Q: The target is an archaeal ubiquitin-like domain-containing protein: MMMRVKIVSAIGGDAWDMDVRPDMKIKKVKEEVAKRKKVPEDAISIAFRGFQVNDDRTIEELGVEEGDKLYVIVRATGG

The starting minibinder is: SPEEERELKEDILEAIVLTIIFAILALLAAGVSSERLKREFKLLMRIYDAAVRKQKISEGMKREGERRIRRTYREVLRKAKEREQ

Predicted structure:
Amino acid sequence: MMMRVKIVSAIGGDAWDMDVRPDMKIKKVKEEVAKRKKVPEDAISIAFRGFQVNDDRTIEELGVEEGDKLYVIVRATGG
Amino acid sequence: SPEEERELKEDILEAIVLTIIFAILALLAAGVSSERLKREFKLLMRIYDAAVRKQKISEGMKREGERRIRRTYREVLRKAKEREQ
């Protein structure tokens, strides 16, 4: 019941696959991203199909399918 | 491969563009004045330019991303000005 999605992050210019379950919440996706990129969870958000998605939503609630992309949105830091 | 590298760059650009777009939308939601919005937008575009340069994204892709950001900015600026009436 796992499906594979692509995570795309501007942090480090990186993209990788993540296995997710339909009942997995976006909060869990953020936890995995934060761990990998070594950033706090509250410094990132997830976007799907052009919209920022709530941490409480699940993969299936959002309609995410095999091979879909989830974008990691970071807070811009001033230069 | 060149095609894989281009696809990665397109994906990275999307992440950058969405970051800038949602920052603009957050400013509107925060109720900032249209004057402050203009100042913050100039800063955000400098951040966009630097991020794109760091990722070695082509000028064509940069211009496409910029068009999307500016479309959002114009709409948000209009709404901010309407609130000020």

A: All structures and binding outcomes here are predictions, unsupported by experiment.

Q: The first candidate changes the binder's first helix: isoleucine 16 to leucine, threonine 19 to glutamine and alanine 23 to tryptophan. Ile16 grazes the target's Ala10, Thr19 rests on its Ile73 and Val74, and Ala23 has no steady contact. What happens?

A: Predicted affinity increases, making this the current lead. Leu16 still only grazes Ala10. Gln19 keeps the old packing, Trp23 lies against the target's Val74 and Ala76, and both hydrogen-bond to the Val74 backbone. These longer side chains probably help by reaching the target's strand edge, though their contributions aren't separated.

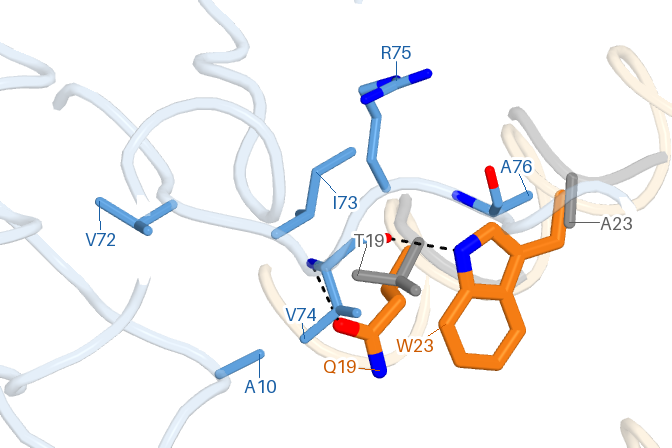
Threonine 19 to glutamine and alanine 23 to tryptophan near the target's Ile73, Val74 and Ala76, with old side chains gray, new ones orange and target residues blue. These views use one predicted model apiece and draw its polar contacts as dashes; the text follows the consensus of the predictions, so the two can differ.

Q: What about glutamate 7 to lysine, tryptophan 23 to glutamate and glutamine 55 to alanine? Glu7 has no steady contact, Trp23 holds the target's Val74 and Ala76, and Gln55, in the second helix, brushes its Gly12 and Gly13.

A: The predicted effect is strongly negative. Lys7 and Ala55 make no lasting contact, and Glu23 only skims Ala76. Losing the ring's packing and hydrogen bond is a likely cause.

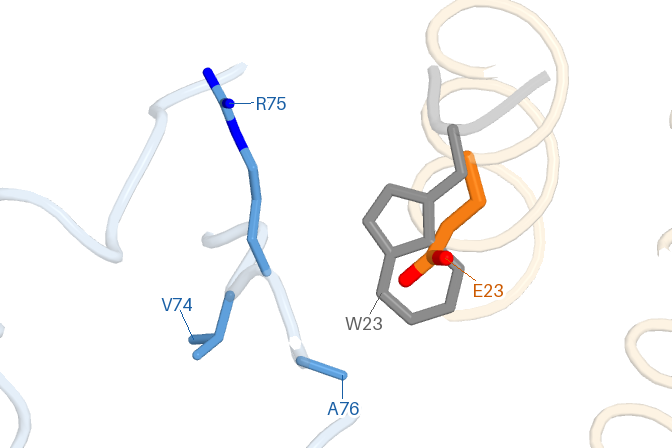
Tryptophan 23 to glutamate, beside the target's Val74 and Ala76.

Q: Next come glutamate 7 to leucine, alanine 15 to serine and alanine 26 to asparagine. Glu7 is free of the target, Ala15 sits on the target's Ala10, and Ala26 grazes its Ala76.

A: That is a large predicted loss. Ser15 touches the target's Val8, Ala10 and Tyr71 and hydrogen-bonds to the Ala10 backbone, while Leu7 and Asn26 have no steady partners. The added contacts don't explain the result, and no single replacement can be blamed.

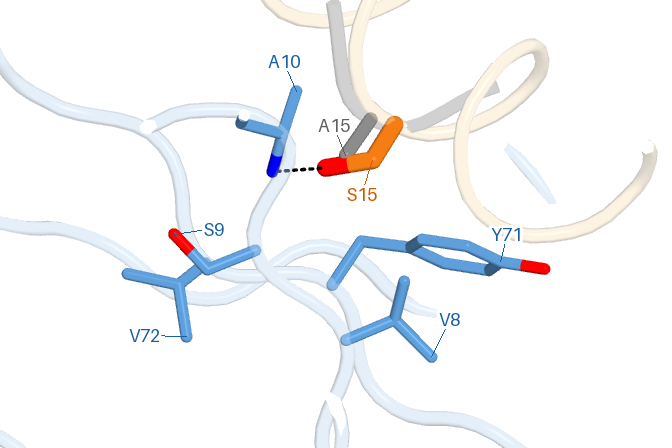
Alanine 15 to serine, near the target's Val8, Ala10 and Tyr71.

Q: And alanine 26 to valine alone, where the alanine just reaches the target's Ala76?

A: It is computed to be unfavorable. Val26 packs more fully on Ala76, so contacts offer no explanation. Valine's branched side chain may suit the helix less well.

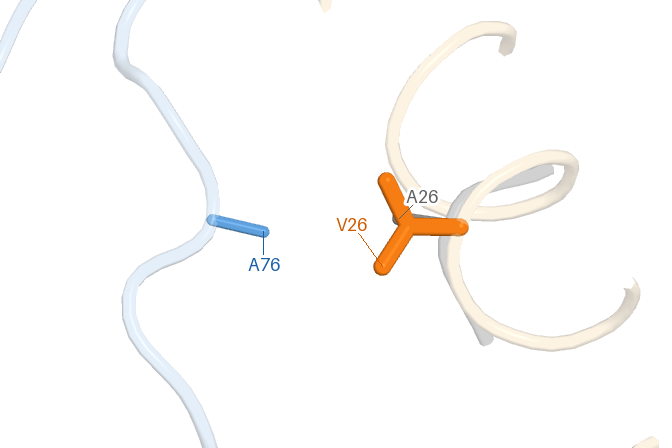
Alanine 26 to valine, beside the target's Ala76.

Q: The binder's Asp11 forms salt bridges with the target's Lys6 and Lys69 and packs on its Val8 and Lys69. How does aspartate 11 to asparagine fare?

A: Predicted affinity decreases. Asn11 retains the packing but loses the salt bridges. Since the shapes are so similar, the negative charge appears to matter.

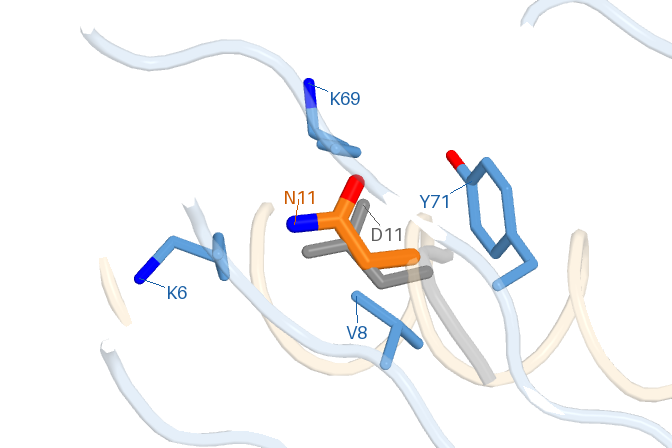
Aspartate 11 to asparagine, near the target's Lys6, Val8 and Lys69.

Q: Suppose aspartate 11 to asparagine comes with isoleucine 12 to asparagine and glutamate 14 to aspartate. Asp11 pairs with those lysines, Ile12 rests on the target's Gly13, and Glu14 on its Tyr71.

A: This is predicted to be very damaging. No reliable binding arrangement emerges, so the new contacts are unknown. The loss exceeds that from Asn11 alone, suggesting that the more polar residue at 12, the shorter one at 14, or both add to it.

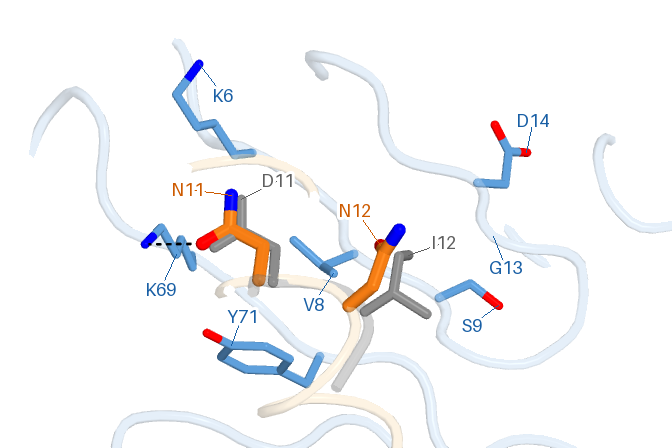
Aspartate 11 to asparagine and isoleucine 12 to asparagine, with the target's Lys6, Gly13 and Lys69.

Q: What does aspartate 11 to tyrosine do at that same site between the target's lysines?

A: It brings a large predicted loss. Tyr11 lies against the target's Lys6, Val8 and Lys69 without salt bridges. The charge is gone again, and the ring's bulk may be a further burden.

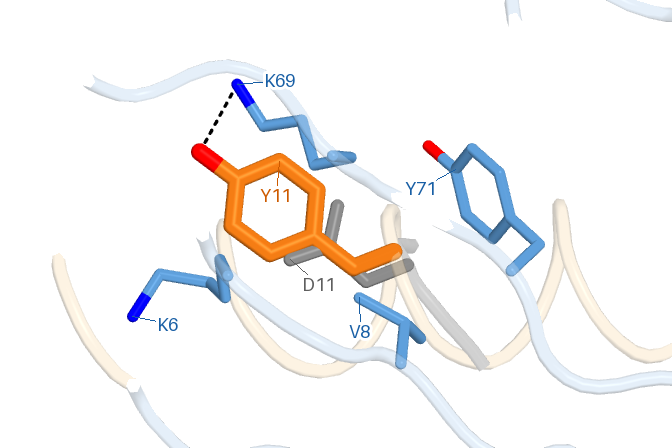
Aspartate 11 to tyrosine, near the target's Lys6, Val8 and Lys69.

Q: Now take tryptophan 23 to valine, replacing the ring that packs on the target's Val74 and Ala76 and bonds to its backbone.

A: Predicted affinity decreases sharply. Val23 keeps only a faint contact with Ala76. This single replacement isolates the value of Trp23: a small hydrophobic side chain apparently lacks the reach, and it cannot supply the hydrogen bond.

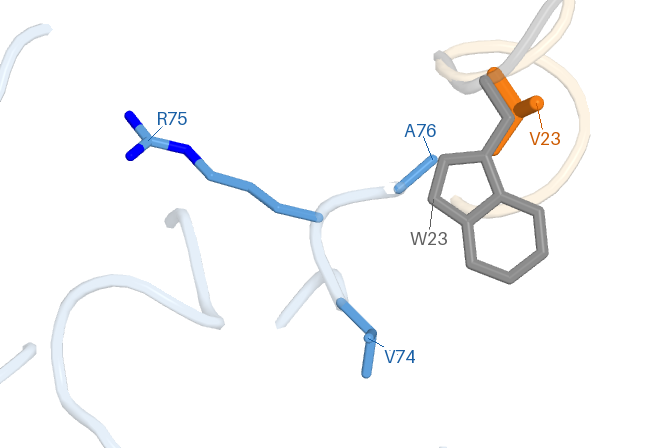
Tryptophan 23 to valine, beside the target's Val74 and Ala76.

Q: Glu40, in the binder's second helix, has no steady contact with the target. What comes of glutamate 40 to lysine?

A: The predicted effect is positive, and Lys40 joins the current lead. It has no steady contact either, so the interface doesn't account for the gain. Longer-range electrostatics or an effect on the binder's own fold is possible.

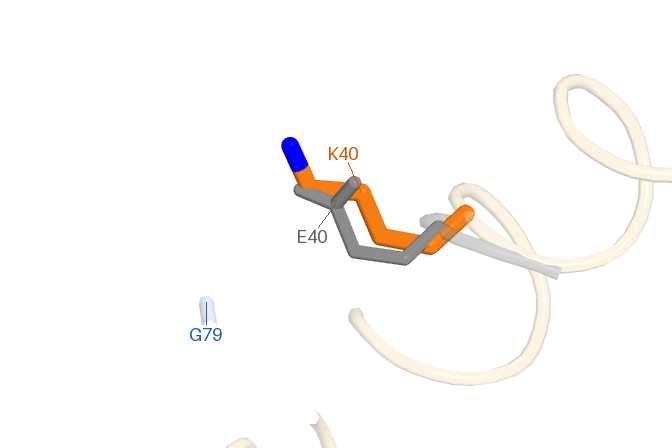
Glutamate 40 to lysine, shown with the target's Gly79.

Q: How about aspartate 11 to leucine with leucine 27 to histidine? Asp11 bridges the target's lysines, and Leu27 brushes its terminal Gly79.

A: The pair is computed to be unfavorable. Leu11 packs on the target's Lys6, Val8 and Lys69, while His27 makes no stable contact. The missing charge at 11 again fits the result, although His27 may contribute.

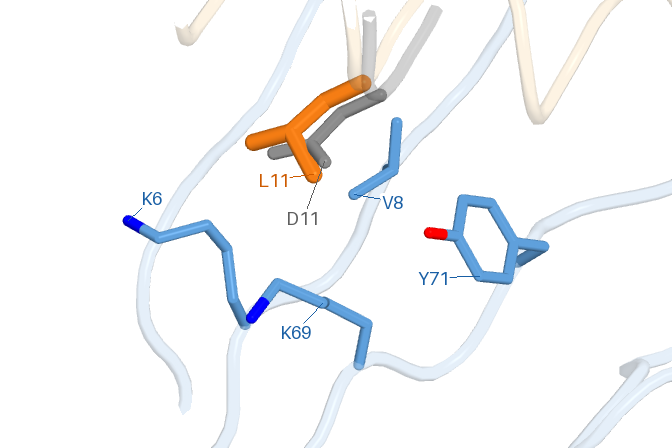
Aspartate 11 to leucine, near the target's Lys6, Val8 and Lys69.

Q: Another candidate has alanine 15 to glycine and alanine 30 to lysine. Ala15 sits against the target's Ala10 and Tyr71, and Ala30 grazes its Gly78 and Gly79.

A: This is a predicted gain, and both enter the current lead. Gly15 touches its neighbors only lightly, and Lys30 hydrogen-bonds to the backbone of the target's Gly78. The binder's Ile12 now also packs on the target's Ala10, and Gln19 on the target's Ile11. Glycine may let the helix settle closer while lysine secures the target's tail, but either could be responsible.

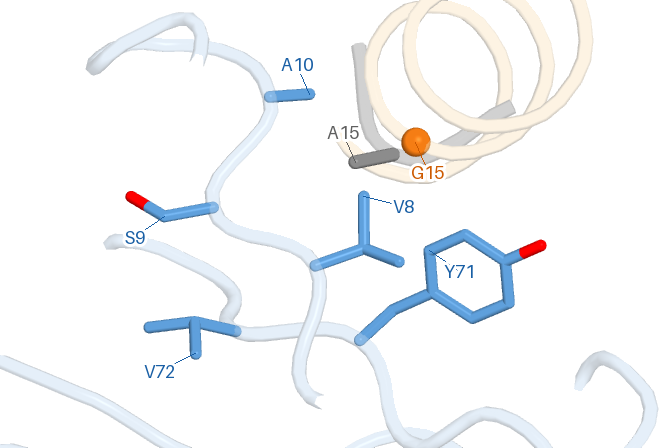
Alanine 15 to glycine, near the target's Ala10 and Tyr71.

Q: What follows from tryptophan 23 to phenylalanine and lysine 30 to glutamate? The old residues bond to the target's backbone at Val74 and Gly78, respectively, and Trp23 also packs on Val74 and Ala76.

A: The predicted effect is negative. Phe23 retains only Ala76, Glu30 has no steady partner, and Gln19 loses the target's Ile11. Neither new side chain can donate a hydrogen bond to a backbone carbonyl, which plausibly explains the loss.

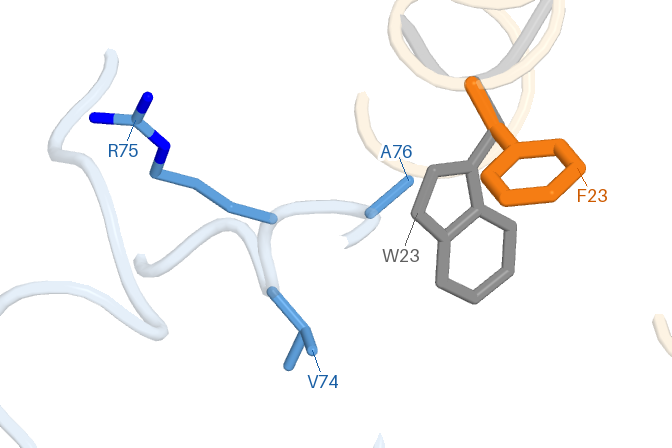
Tryptophan 23 to phenylalanine, beside the target's Val74 and Ala76.

Q: Consider isoleucine 12 to phenylalanine, leucine 18 to methionine and phenylalanine 22 to leucine. On the target, Ile12 touches Ala10 and Gly13, Leu18 touches Tyr71, and Phe22 covers Ala47, Phe51, Gln52 and Ile73.

A: The combination is computed to be highly unfavorable. Phe12 adds the target's Val8, Asp14 and Ala15, and Met18 adds its Gly50 and Ile73, but Leu22 loses its Ala47 and Phe51. That largely hydrophobic patch may need an aromatic ring, though crowding at 12 could also matter.

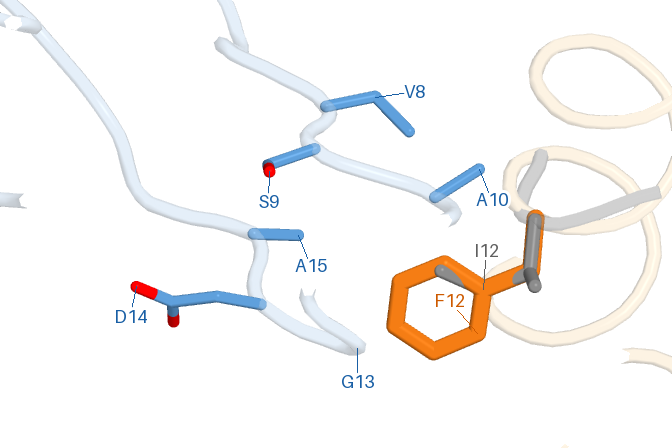
Isoleucine 12 to phenylalanine, near the target's Val8, Ala10, Gly13 and Asp14.

Q: And leucine 18 to phenylalanine with phenylalanine 22 to aspartate? Leu18 leans on the target's Tyr71, and Phe22 covers the patch around its Phe51.

A: Predicted affinity decreases greatly. Phe18 trades Tyr71 for the target's Gly50, and Asp22 keeps only its Ile73. A short, charged side chain probably suits this patch poorly, and the lost Tyr71 contact may compound the problem.

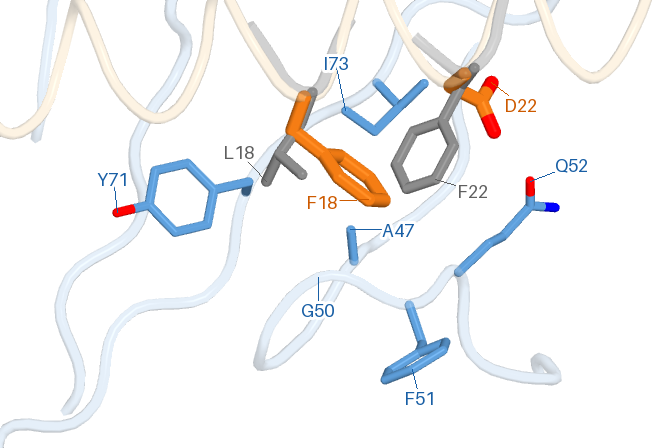
Phenylalanine 22 to aspartate and leucine 18 to phenylalanine, with the target's Gly50, Phe51, Tyr71 and Ile73.

Q: What if glutamine 19 to threonine and lysine 30 to alanine restore the starting residues? Gln19 packs on the target's Ile11, Ile73 and Val74 and bonds to the Val74 backbone, while Lys30 bonds to its Gly78.

A: The predicted loss is large. Thr19 only skims the target's Val72, Ile73 and Val74, and Ala30 has no lasting contact. Both seem too short for the backbone hydrogen bonds, although their shares of the loss are unknown.

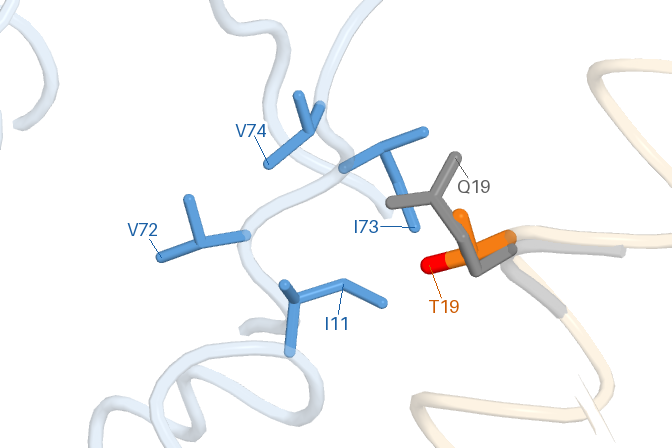
Glutamine 19 to threonine, near the target's Ile11, Ile73 and Val74.

Q: The binder's Leu16 now packs on the target's Ala10 and Ile11. What about leucine 16 to tyrosine?

A: It is predicted to be severely damaging. Tyr16 retains only Ala10, while the binder's Ile12 loses Ala10 and Gln19 loses Ile11. The larger ring may push the helix away from this part of the target.

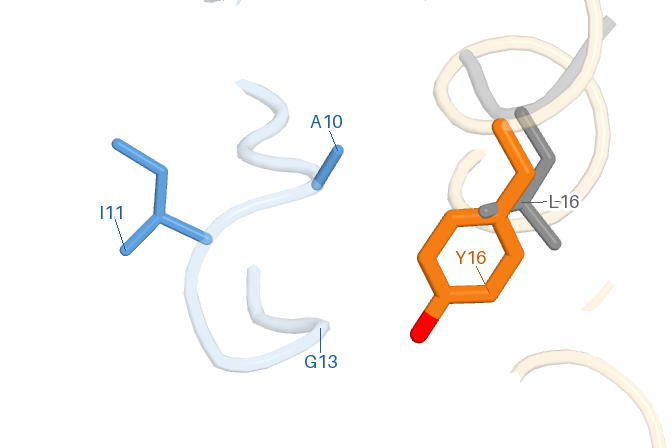
Leucine 16 to tyrosine, beside the target's Ala10 and Ile11.

Q: Which design comes out best overall?

A: The one carrying Gly15, Leu16, Gln19, Trp23, Lys30 and Lys40. Its modelled interface is confident, and its predicted gain over the start is large.

Its sequence is: SPEEERELKEDILEGLVLQIIFWILALLAKGVSSERLKRKFKLLMRIYDAAVRKQKISEGMKREGERRIRRTYREVLRKAKEREQ

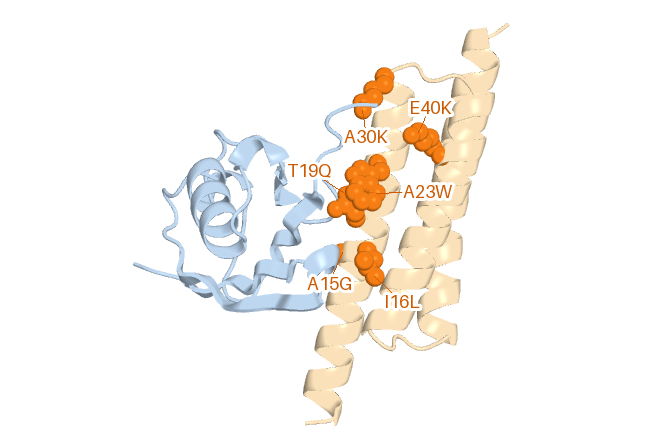
The final complex, with the target pale blue, the binder pale orange and side chains that differ from the start as orange spheres.

Q: What does this target want from a binder?

A: The predictions favor a helix running along the target's strands toward its tail. The clearest preferences are for a negative charge at binder position 11, facing the target's Lys6 and Lys69, tryptophan at 23, packing and hydrogen-bonding at its Val74, and leucine over tyrosine at 16, beside its Ala10 and Ile11.

Combined replacements suggest keeping an aromatic ring at 22 for the target's Phe51 patch, and long hydrogen-bond donors at 19 and 30 for its backbone. They also support leaving Ile12 against the target's Ala10 and Gly13, Glu14 and Leu18 against its Tyr71, and a very small residue at 15. Lysine is favored at 40 for unclear reasons.

The predictions disfavor neutralizing position 11, shrinking 22 or 23, and adding bulk at 16 or 26. Extra contacts alone are a poor guide, since several candidates gain them while predicted affinity decreases.